An acidic protein surface threaded with hydrophobic side chains poses two problems at once: a binder must cover the nonpolar groups without stranding the neighboring carboxylates away from water. The phosphopantetheine-containing protein of Saccharomonospora viridis offers such a site, on helices and adjoining loops, and the binder here is an antibody Fv. All structures, and all judgments of whether a mutation helps, harms or preserves binding, come from computation rather than measurement.

Target: MKSVTVEQIQSIITTKLEQLLMVDPGYIDLDTPVSVYGADSLMRAALVDEVESQLGLAVPASEFHDNPTVRDIAQHLHEAITGN

Starting Fv: VH: DVQLQESGPSLVKPSQTLSLTCSVTGDTISVGFWSWIRKFPGNRLEYMGYVTNIGNTFYNPSLKSRISITRDTSKNQYYLDLNSVTTEDTATYYCANLLLRYWGQGTLVTVSA VL: DIVLTQSPATLSVTPGNSVSLSCRASQSIEKHLHWYQQKSHESPRLLIKFASKLVSGIPSRFSGSGSGTDFTLSINSVETEDFGMYFCQQMYQLPLTFGGGTKLEIK

In silico complex, binder last:
């Protein structure tokens, strides 16, 4: 699990979000809350599922703060995966 | 570089529909989110809403059923329609991208009998 | 809606002096506050993003600070081209909202 980086998780999340929102690469700002792009809780759950699928692991359940960015989600998932 | 330009009438009568066009150059509106904002006399700014490349919209609840934002990707244009205007809709109208980094020059629309 | 309250409404300053402009949010918006300058007959120009990050091409006399609900834009040694309107804007949630503005004018 130490080989997984925050940047890898960011890339997985960004690519999936681009697919779900049907936007080109570069349209998603890592530091803008995903809710500003209209992403709801189902869409956020799909992002976590994609990370689990691509990395072949289960991410421990935990709560996000109210309005996470892609960077927040990636950092949170990375900490959950690596135990930090 | 992305450029946005508003066009439409400068004078609209009360109860009519205010209709504006934003022409986009330097990028395609077949991707992304495209916004309208207005600035009232007295310098108050109001975010009106956006349309996405696939036609999904967000409208400020303050405007509810009066607002419609549409697009025509073949012309690389998107549009604002604001129904049933009053003198309180007099403002400078801007088109912009969602993150408000690229703005048009703005167009003043006066609502007056 | 998240209300942004700017103060003062008008600030008169002699060029060369320093000023601070305040923006207060009705709830925590973390660091998701941006600052814009708008001169007469121009569209808004982004100065500071994420409360404190200076935009490329903006003079270093501009700086921003704050998080949560209280934010400050500072201009060290105001120059004549700095006069105009200043708006804060939150990118935390929809609808996007703006402060009422501070007019910076020559004393």
């Amino acid at each position: 699990m130490k080989s997984v980086t925050v940047e890898q998780i960011q890339s997985i999340i960004t690519t999936k979000l681009e697919q779900l929102l049907m936007v080109d690469p570069g349209y998603i700002d890592l530091d803008t809350p995903v809710s500003v792009y209209g992403a709801d809780s189902l869409m956020r759950a799909a992002l976590v599922d994609e990370v689990e699928s691509q990395l072949g692991l289960a991410v421990p359940a935990s709560e996000f703060h109210d309005n996470p960015t892609v960077r927040d989600i990636a950092q949170h998932l990375h900490e959950a995966i690596t135990g930090n | 570089d992305v450029q946005l330009q508003e066009s439409g009438p400068s004078l609209v009568k009360p109860s009519q529909t205010l209709s504006l066009t934003c022409s986009v150059t330097g990028d395609t509106i077949s991707v992304g989110f495209w916004s309208w904002i207005r600035k009232f006399p007295g310098n108050r700014l109001e975010y009106m809403g956006y349309v996405t490349n696939i036609g999904n919209t967000f409208y400020n609840p303050s405007l509810k059923s009066r607002i419609s934002i549409t697009r025509d990707t073949s012309k690389n244009q998107y549009y604002l329609d604001l129904n049933s205007v009053t003198t309180e809709d007099t403002a400078t109208y801007y088109c912009a991208n969602l993150l408000l980094r690229y703005w048009g020059q703005g167009t003043l629309v006066t609502v007056s009998a | 809606d998240i209300v942004l309250t700017q103060s003062p409404a008008t600030l008169s300053v002699t060029p060369g002096n320093s000023v601070s402009l305040s923006c207060r949010a009705s709830q925590s918006i973390e660091k998701h506050l941006h600052w814009y300058q708008q001169k007469s007959h121009e569209s808004p120009r982004l100065l500071i993003k994420f409360a404190s990050k200076l935009v490329s091409g903006i003079p270093s006399r501009f700086s921003g600070s704050g998080s949560g609900t209280d934010f400050t834009l500072s201009i060290n040694s105001v120059e004549t081209e700095d006069f105009g309107m200043y708006f804060c804007q939150q990118m935390y949630q929809l609808p996007l909202t703006f402060g009422g503005g501070t007019k910076l004018e020559i004393k």

Numbering is sequential along each chain. Residues marked VH or VL are the antibody's, and all others are the target's. Each mutant is made from, and compared with, the best design so far, called the reference.

## Mutant 1: VL Glu30 to Ser

The model suggests that VL Glu30 to Ser loosens binding. The glutamate, in CDR-L1, hydrogen bonds to His65 but lies near the like charge of Asp72. Serine removes that charge, yet the mutant cannot be placed reliably on the target, so the cause is uncertain.

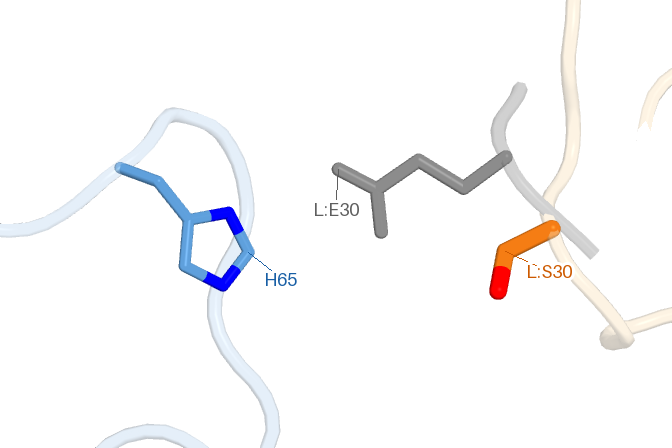
VL Glu30 to Ser beside His65, with the old side chain gray, the new one orange and the target blue. Only one of the repeated predictions is pictured each time, with dashes for its possible hydrogen bonds; the text goes by what most predictions agree on, which may be fewer bonds.

## Mutant 2: VH Asp27 to Ser

The computed verdict on VH Asp27 to Ser is unfavorable. This CDR-H1 aspartate hydrogen bonds to the target's Tyr27. The shorter serine may fail to reach it, although the mutant's placement is too uncertain to tell.

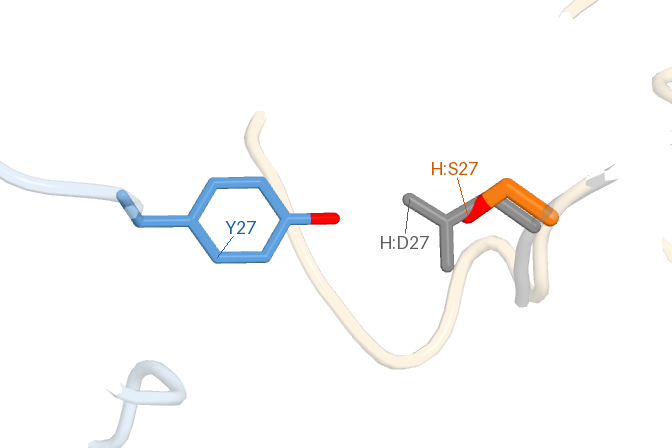
VH Asp27 to Ser near the target's Tyr27, with the mutant overlaid on the earlier pose.

## Mutant 3: VH Val31 to Asn

VH Val31 to Asn is predicted to bind far more tightly. Valine, in CDR-H1, rests against Asp24 and Tyr27; asparagine only grazes them, while VH Tyr50 gains a hydrogen bond to the Val36 backbone. An amide plausibly suits the neighborhood of a carboxylate better than methyl groups do. This mutant becomes the reference.

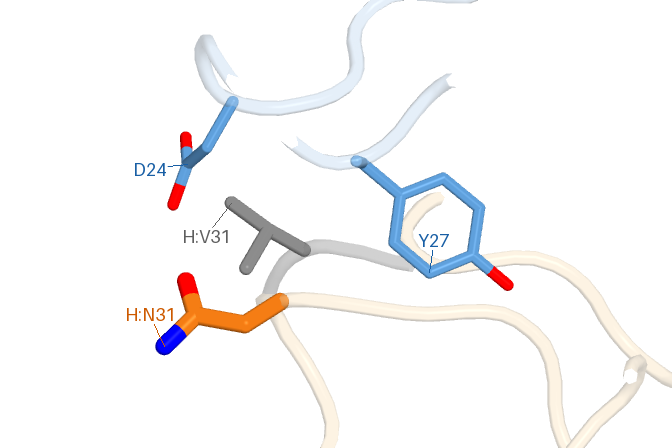
VH Val31 to Asn beside Asp24 and Tyr27.

## Mutant 4: VL Phe50 to Asn

VL Phe50 to Asn greatly strengthens the predicted interaction. The CDR-L2 ring lies against Asp31, which asparagine hardly contacts. VH Asn31 now packs against Asp24, and VH Leu99 against Asp29 and Thr32. VH Phe33 loses Val23, and hydrogen bonds from VH Tyr50 to Val36 and from the VL Tyr92 backbone to Asn67 disappear.

Removing the ring may leave Asp31 better hydrated and let CDR-H3 settle closer. The new reference carries both asparagines.

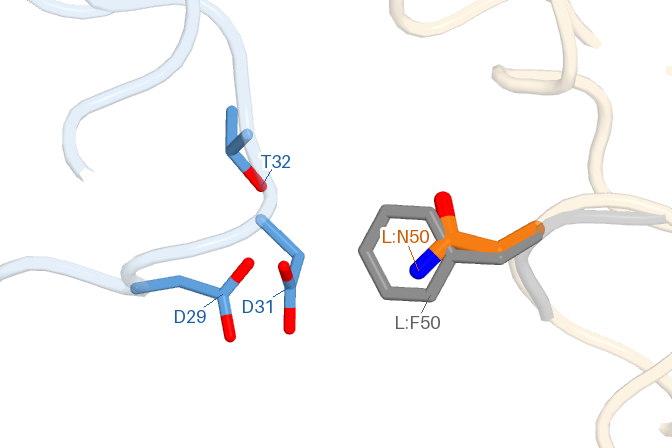
VL Phe50 to Asn with Asp29, Asp31 and Thr32.

## Mutant 5: VL Glu30 to Ser

With VL Glu30 to Ser in this new background, the Fv is expected to bind about as before. Serine makes no lasting contact, giving up both the His65 hydrogen bond and the proximity to Asp72. Comparison with mutant 1 shows that a mutation's effect can depend on the rest of the interface. Glutamate stays.

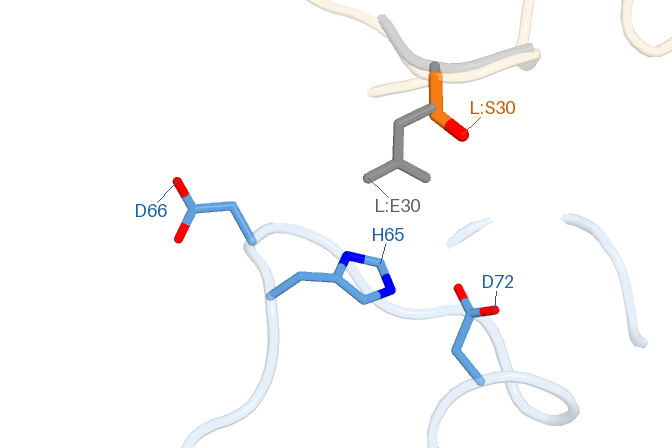
VL Glu30 to Ser near His65, Asp66 and Asp72.

## Mutant 6: VH Tyr50 to Thr

The modeled complex suggests that VH Tyr50 to Thr weakens binding. The CDR-H2 tyrosine brushes Val36, Tyr37 and Gly38, whereas threonine keeps no stable contact, and VL Leu96 loses Val36. VH Asn53 gains a hydrogen bond to the Leu21 backbone and VL Lys53 a salt bridge to Asp31, but these do not compensate. The ring may support the packing around it.

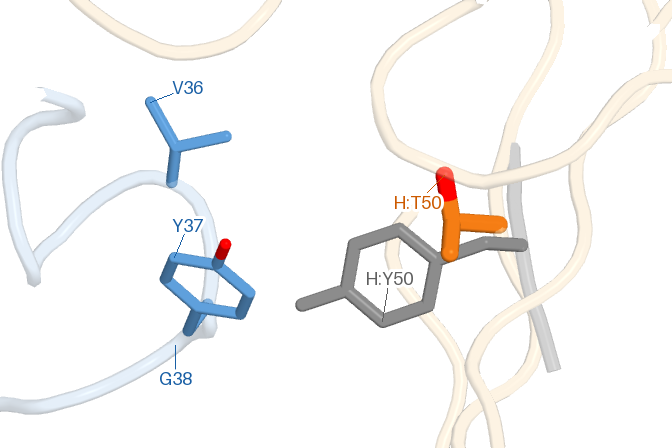
VH Tyr50 to Thr facing Val36, Tyr37 and Gly38.

## Mutant 7: VL Tyr92 to Thr

Computation finds VL Tyr92 to Thr severely detrimental. This CDR-L3 tyrosine hydrogen bonds to the Asp66 backbone and lies against Asn67. Threonine probably lacks the reach for that role, but no dependable pose emerges to confirm it.

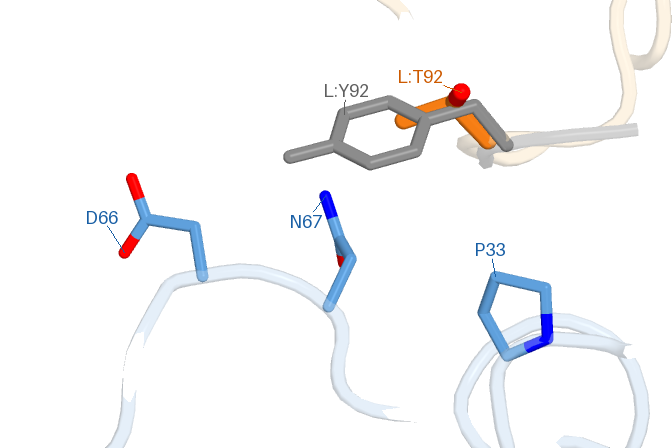
VL Tyr92 to Thr near Pro33, Asp66 and Asn67, with the mutant overlaid on the earlier pose.

## Mutant 8: VH Asn53 to Gln

VH Asn53 to Gln is predicted to bind about as well as the reference. The CDR-H2 asparagine hydrogen bonds to the Met22 backbone. The longer glutamine keeps that bond, adds one to the Leu21 backbone and packs against Met22, while VL Lys53 pairs with Asp31. The extra contacts bring no clear gain, perhaps because a more flexible side chain costs more to immobilize. Asparagine is retained.

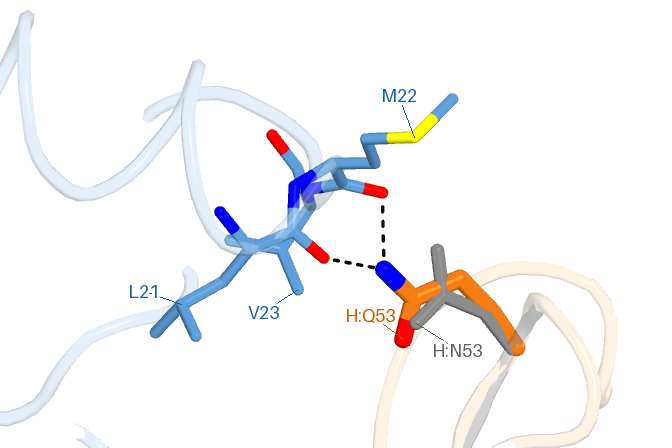
VH Asn53 to Gln beside Leu21, Met22 and Val23.

## Mutant 9: VL Glu30 to Asp

VL Glu30 to Asp leaves the predicted interaction essentially unchanged. The shorter acid only skims His65, without the hydrogen bond or the close approach to Asp72. As with serine in this background, the two losses may cancel, or both may be minor. The reference stands.

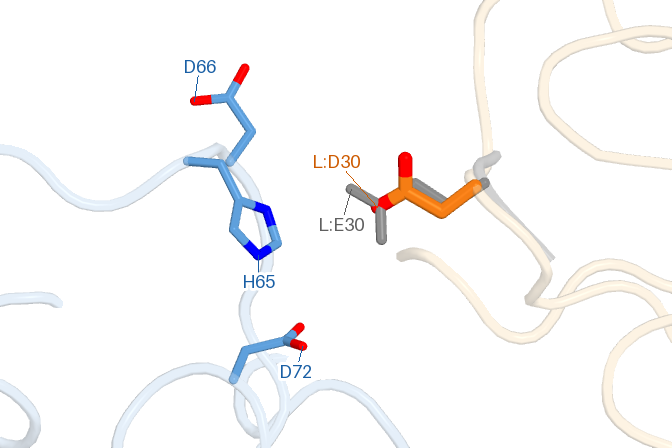
VL Glu30 to Asp near His65, Asp66 and Asp72.

## Mutant 10: VH Gly32 to Ser

With VH Gly32 to Ser, the Fv is expected to bind less avidly. Glycine, in CDR-H1, lightly contacts Val23 and Tyr27. Serine packs against Tyr27, VH Asn53 bonds to the Leu21 backbone, and VL Lys49 and VL Lys53 form salt bridges to Asp29 and Asp31, respectively. These gains do not explain the decline; the loop may need glycine's conformational freedom.

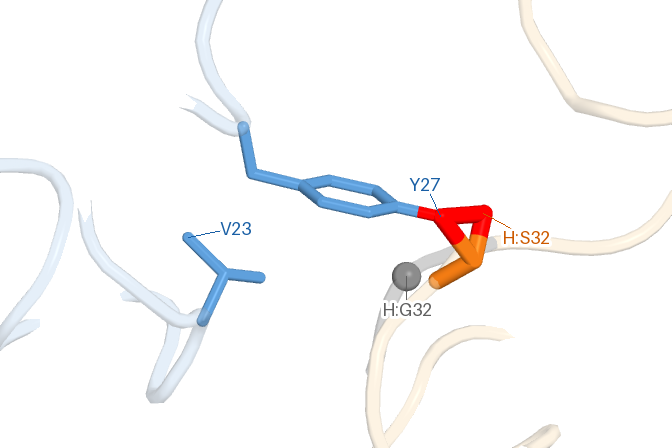
VH Gly32 to Ser beside Val23 and Tyr27.

## Mutant 11: VH Phe33 to Tyr

The model suggests that VH Phe33 to Tyr loosens binding greatly. This CDR-H1 residue packs against Tyr37 and hydrogen bonds through its own backbone to Tyr27. The added hydroxyl may find neither room nor a partner among the nonpolar groups, though the mutant yields no trustworthy structure.

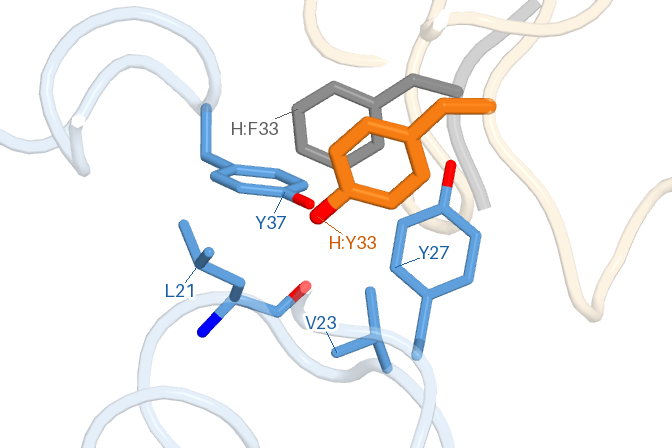
VH Phe33 to Tyr among Leu21, Val23, Tyr27 and Tyr37, with the mutant overlaid on the earlier pose.

## Mutant 12: VH Tyr50 to Asp

The computed verdict on VH Tyr50 to Asp is strongly unfavorable. Aspartate loses the ring's light contacts with Val36, Tyr37 and Gly38. VH Leu98 releases Val36, and VH Leu99 releases Asp29 and Thr32, although VL Lys53 pairs with Asp31. Both small replacements thus disturb neighboring packing, and a charge beside this nonpolar patch probably adds to the penalty.

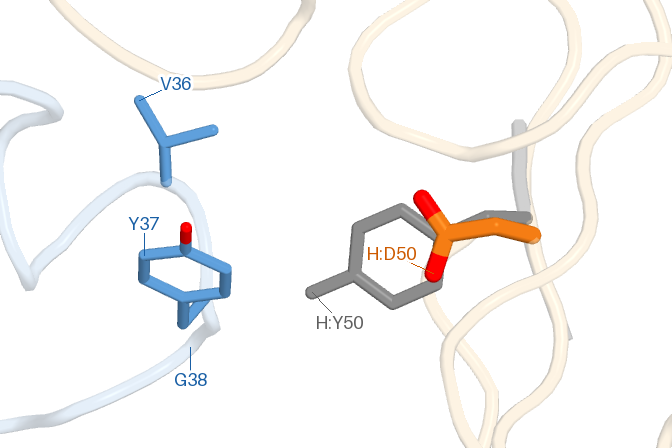
VH Tyr50 to Asp facing Val36, Tyr37 and Gly38.

## Mutant 13: VL Met91 to Pro

VL Met91 to Pro is predicted to bind far less tightly. Both residues merely graze Thr32, Pro33 and Val36, but the Fv shifts. VH Phe33 gains Leu21 while losing its hydrogen bond to Tyr27, and VH Leu99 leaves Asp29 and Thr32. Proline's constrained backbone may reshape CDR-L3 and so displace the other loops.

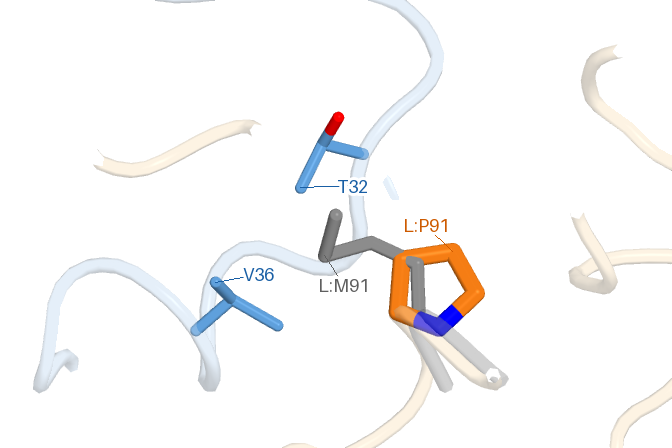
VL Met91 to Pro beside Thr32 and Val36.

## Mutant 14: VH Leu98 to Ile

VH Leu98 to Ile sharply weakens the predicted interaction. Leucine, in CDR-H3, covers Val36 and Tyr37; isoleucine keeps Val36 but trades Tyr37 for Tyr27. New contacts from VH Phe33 to Leu21 and from VL Lys53 to Asp31 do not rescue it. Since these side chains are isomers, shape is the likely cause: branching nearer the backbone redirects the nonpolar bulk.

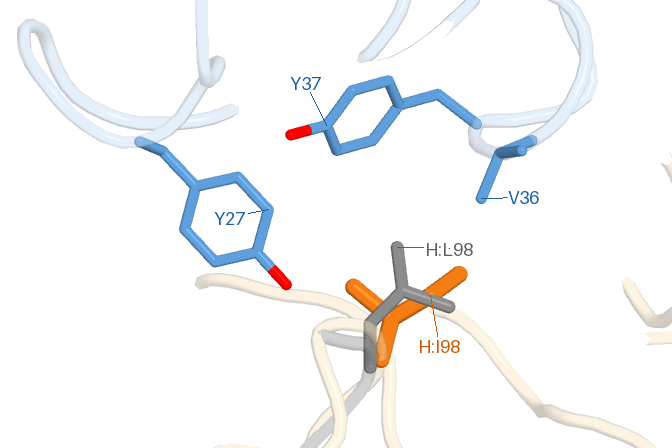
VH Leu98 to Ile among Tyr27, Val36 and Tyr37.

## Mutant 15: VL Asn50 to Tyr

With VL Asn50 to Tyr, the Fv is expected to bind much less avidly. Asparagine's glancing contact with Asp31 gives way to no persistent contact, and the Fv moves. VH Leu99 loses Asp29, VL Glu30 its bond to His65, and VL Leu96 its hold on Val36. Together with mutant 4, this suggests that an aromatic ring here obstructs close seating.

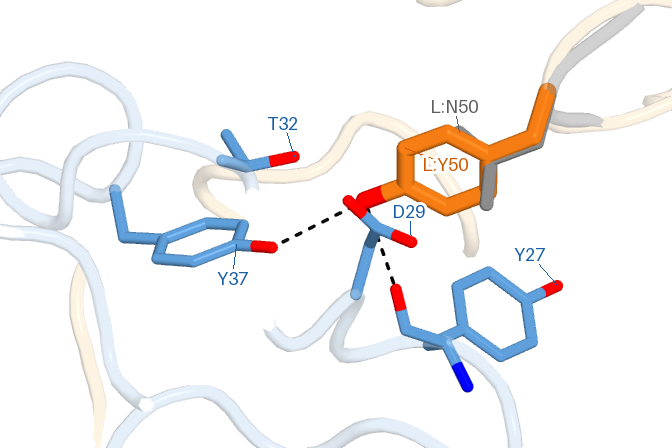
VL Asn50 to Tyr near Tyr27, Asp29, Thr32 and Tyr37, with the old binder overlaid on the new pose.

## Mutant 16: VL Tyr92 to Arg

The modeled complex suggests that VL Tyr92 to Arg loosens binding. Arginine preserves the bond to the Asp66 backbone and the packing against Asn67, adding a salt bridge to Asp66 and a backbone hydrogen bond to Asn67. VH Phe33 gains Leu21 and Tyr27, and VH Tyr50 bonds to the Val36 backbone, but VH Leu99 loses Asp29.

The contacts alone do not account for the result. Arginine's reach may explain why it fares better than threonine, while tyrosine's rigid ring may fit best.

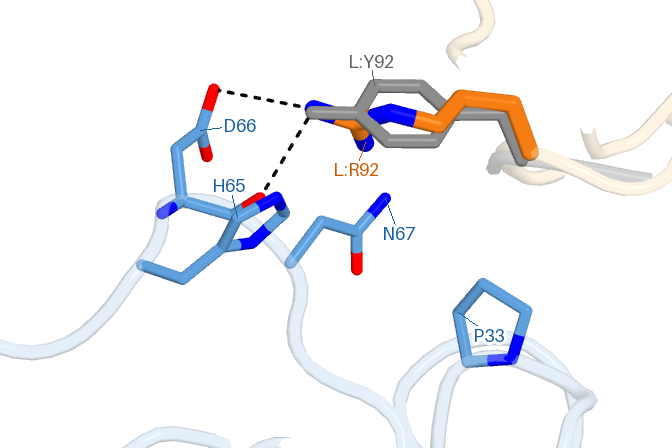
VL Tyr92 to Arg with Pro33, His65, Asp66 and Asn67.

## Mutant 17: VH Arg101 to Glu

Computation finds VH Arg101 to Glu beneficial. Neither residue at this CDR-H3 position makes sustained contact with the target, but VH Phe33 gains packing against Tyr27. Adding negative charge to the binder of an acidic target would not ordinarily help, so the effect is probably indirect, perhaps through loop conformation. This mutant becomes the reference.

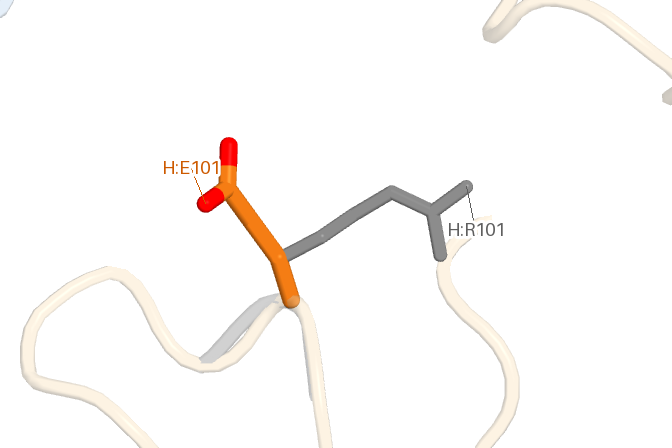
VH Arg101 to Glu, with no target residue near enough to be drawn.

## What the target asks of a binder

The best design combines VH Val31 to Asn, VL Phe50 to Asn and VH Arg101 to Glu. Its interface is modeled with confidence, and its predicted binding is far stronger than that of the starting Fv.

Final Fv: VH: DVQLQESGPSLVKPSQTLSLTCSVTGDTISNGFWSWIRKFPGNRLEYMGYVTNIGNTFYNPSLKSRISITRDTSKNQYYLDLNSVTTEDTATYYCANLLLEYWGQGTLVTVSA VL: DIVLTQSPATLSVTPGNSVSLSCRASQSIEKHLHWYQQKSHESPRLLIKNASKLVSGIPSRFSGSGSGTDFTLSINSVETEDFGMYFCQQMYQLPLTFGGGTKLEIK

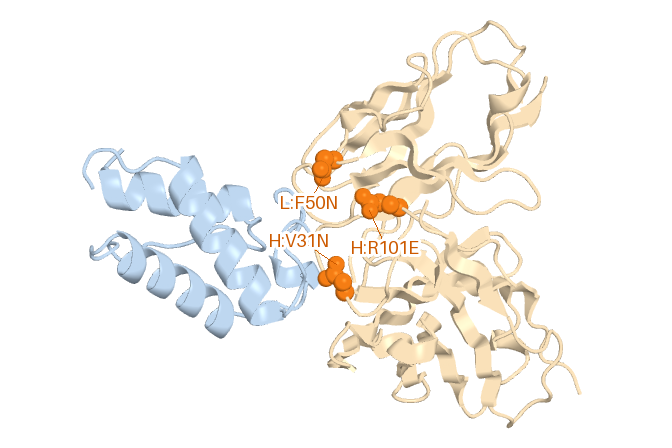
The final complex, with the target pale blue, the binder pale orange and the side chains that differ from the start as orange spheres.

The predictions favor a closely fitted nonpolar center: VH Phe33 against Val23, Tyr27 and Tyr37, and VH Leu98 against Val36 and Tyr37, supported by a ring at VH position 50. VL Leu94 and VL Leu96 also cover Val36, VH Ile54 covers Met22, and VH Leu99 meets Asp29 and Thr32, though none of these was varied.

Around this center, they favor small neutral amides near the carboxylates: VH Asn31 by Asp24 and VL Asn50 by Asp31. Hydrogen bonds to the target's backbone come from VH Asn31 to Asp24, an amide at VH position 53 to Met22, VL His32 to Asp31 and VL Tyr92 to Asp66. Aspartate is preferred to serine at VH position 27, and glutamate to arginine at VH position 101, while VL position 30 is tolerant once both asparagines are present.

The predictions discourage aromatic bulk at VL position 50, a small or acidic residue at VH position 50, proline at VL position 91, and even modest changes to VH Gly32, VH Phe33 or VH Leu98. Acidic as the site is, no mutant that gains a salt bridge improves on its reference, so fit appears to matter more than added charge pairs.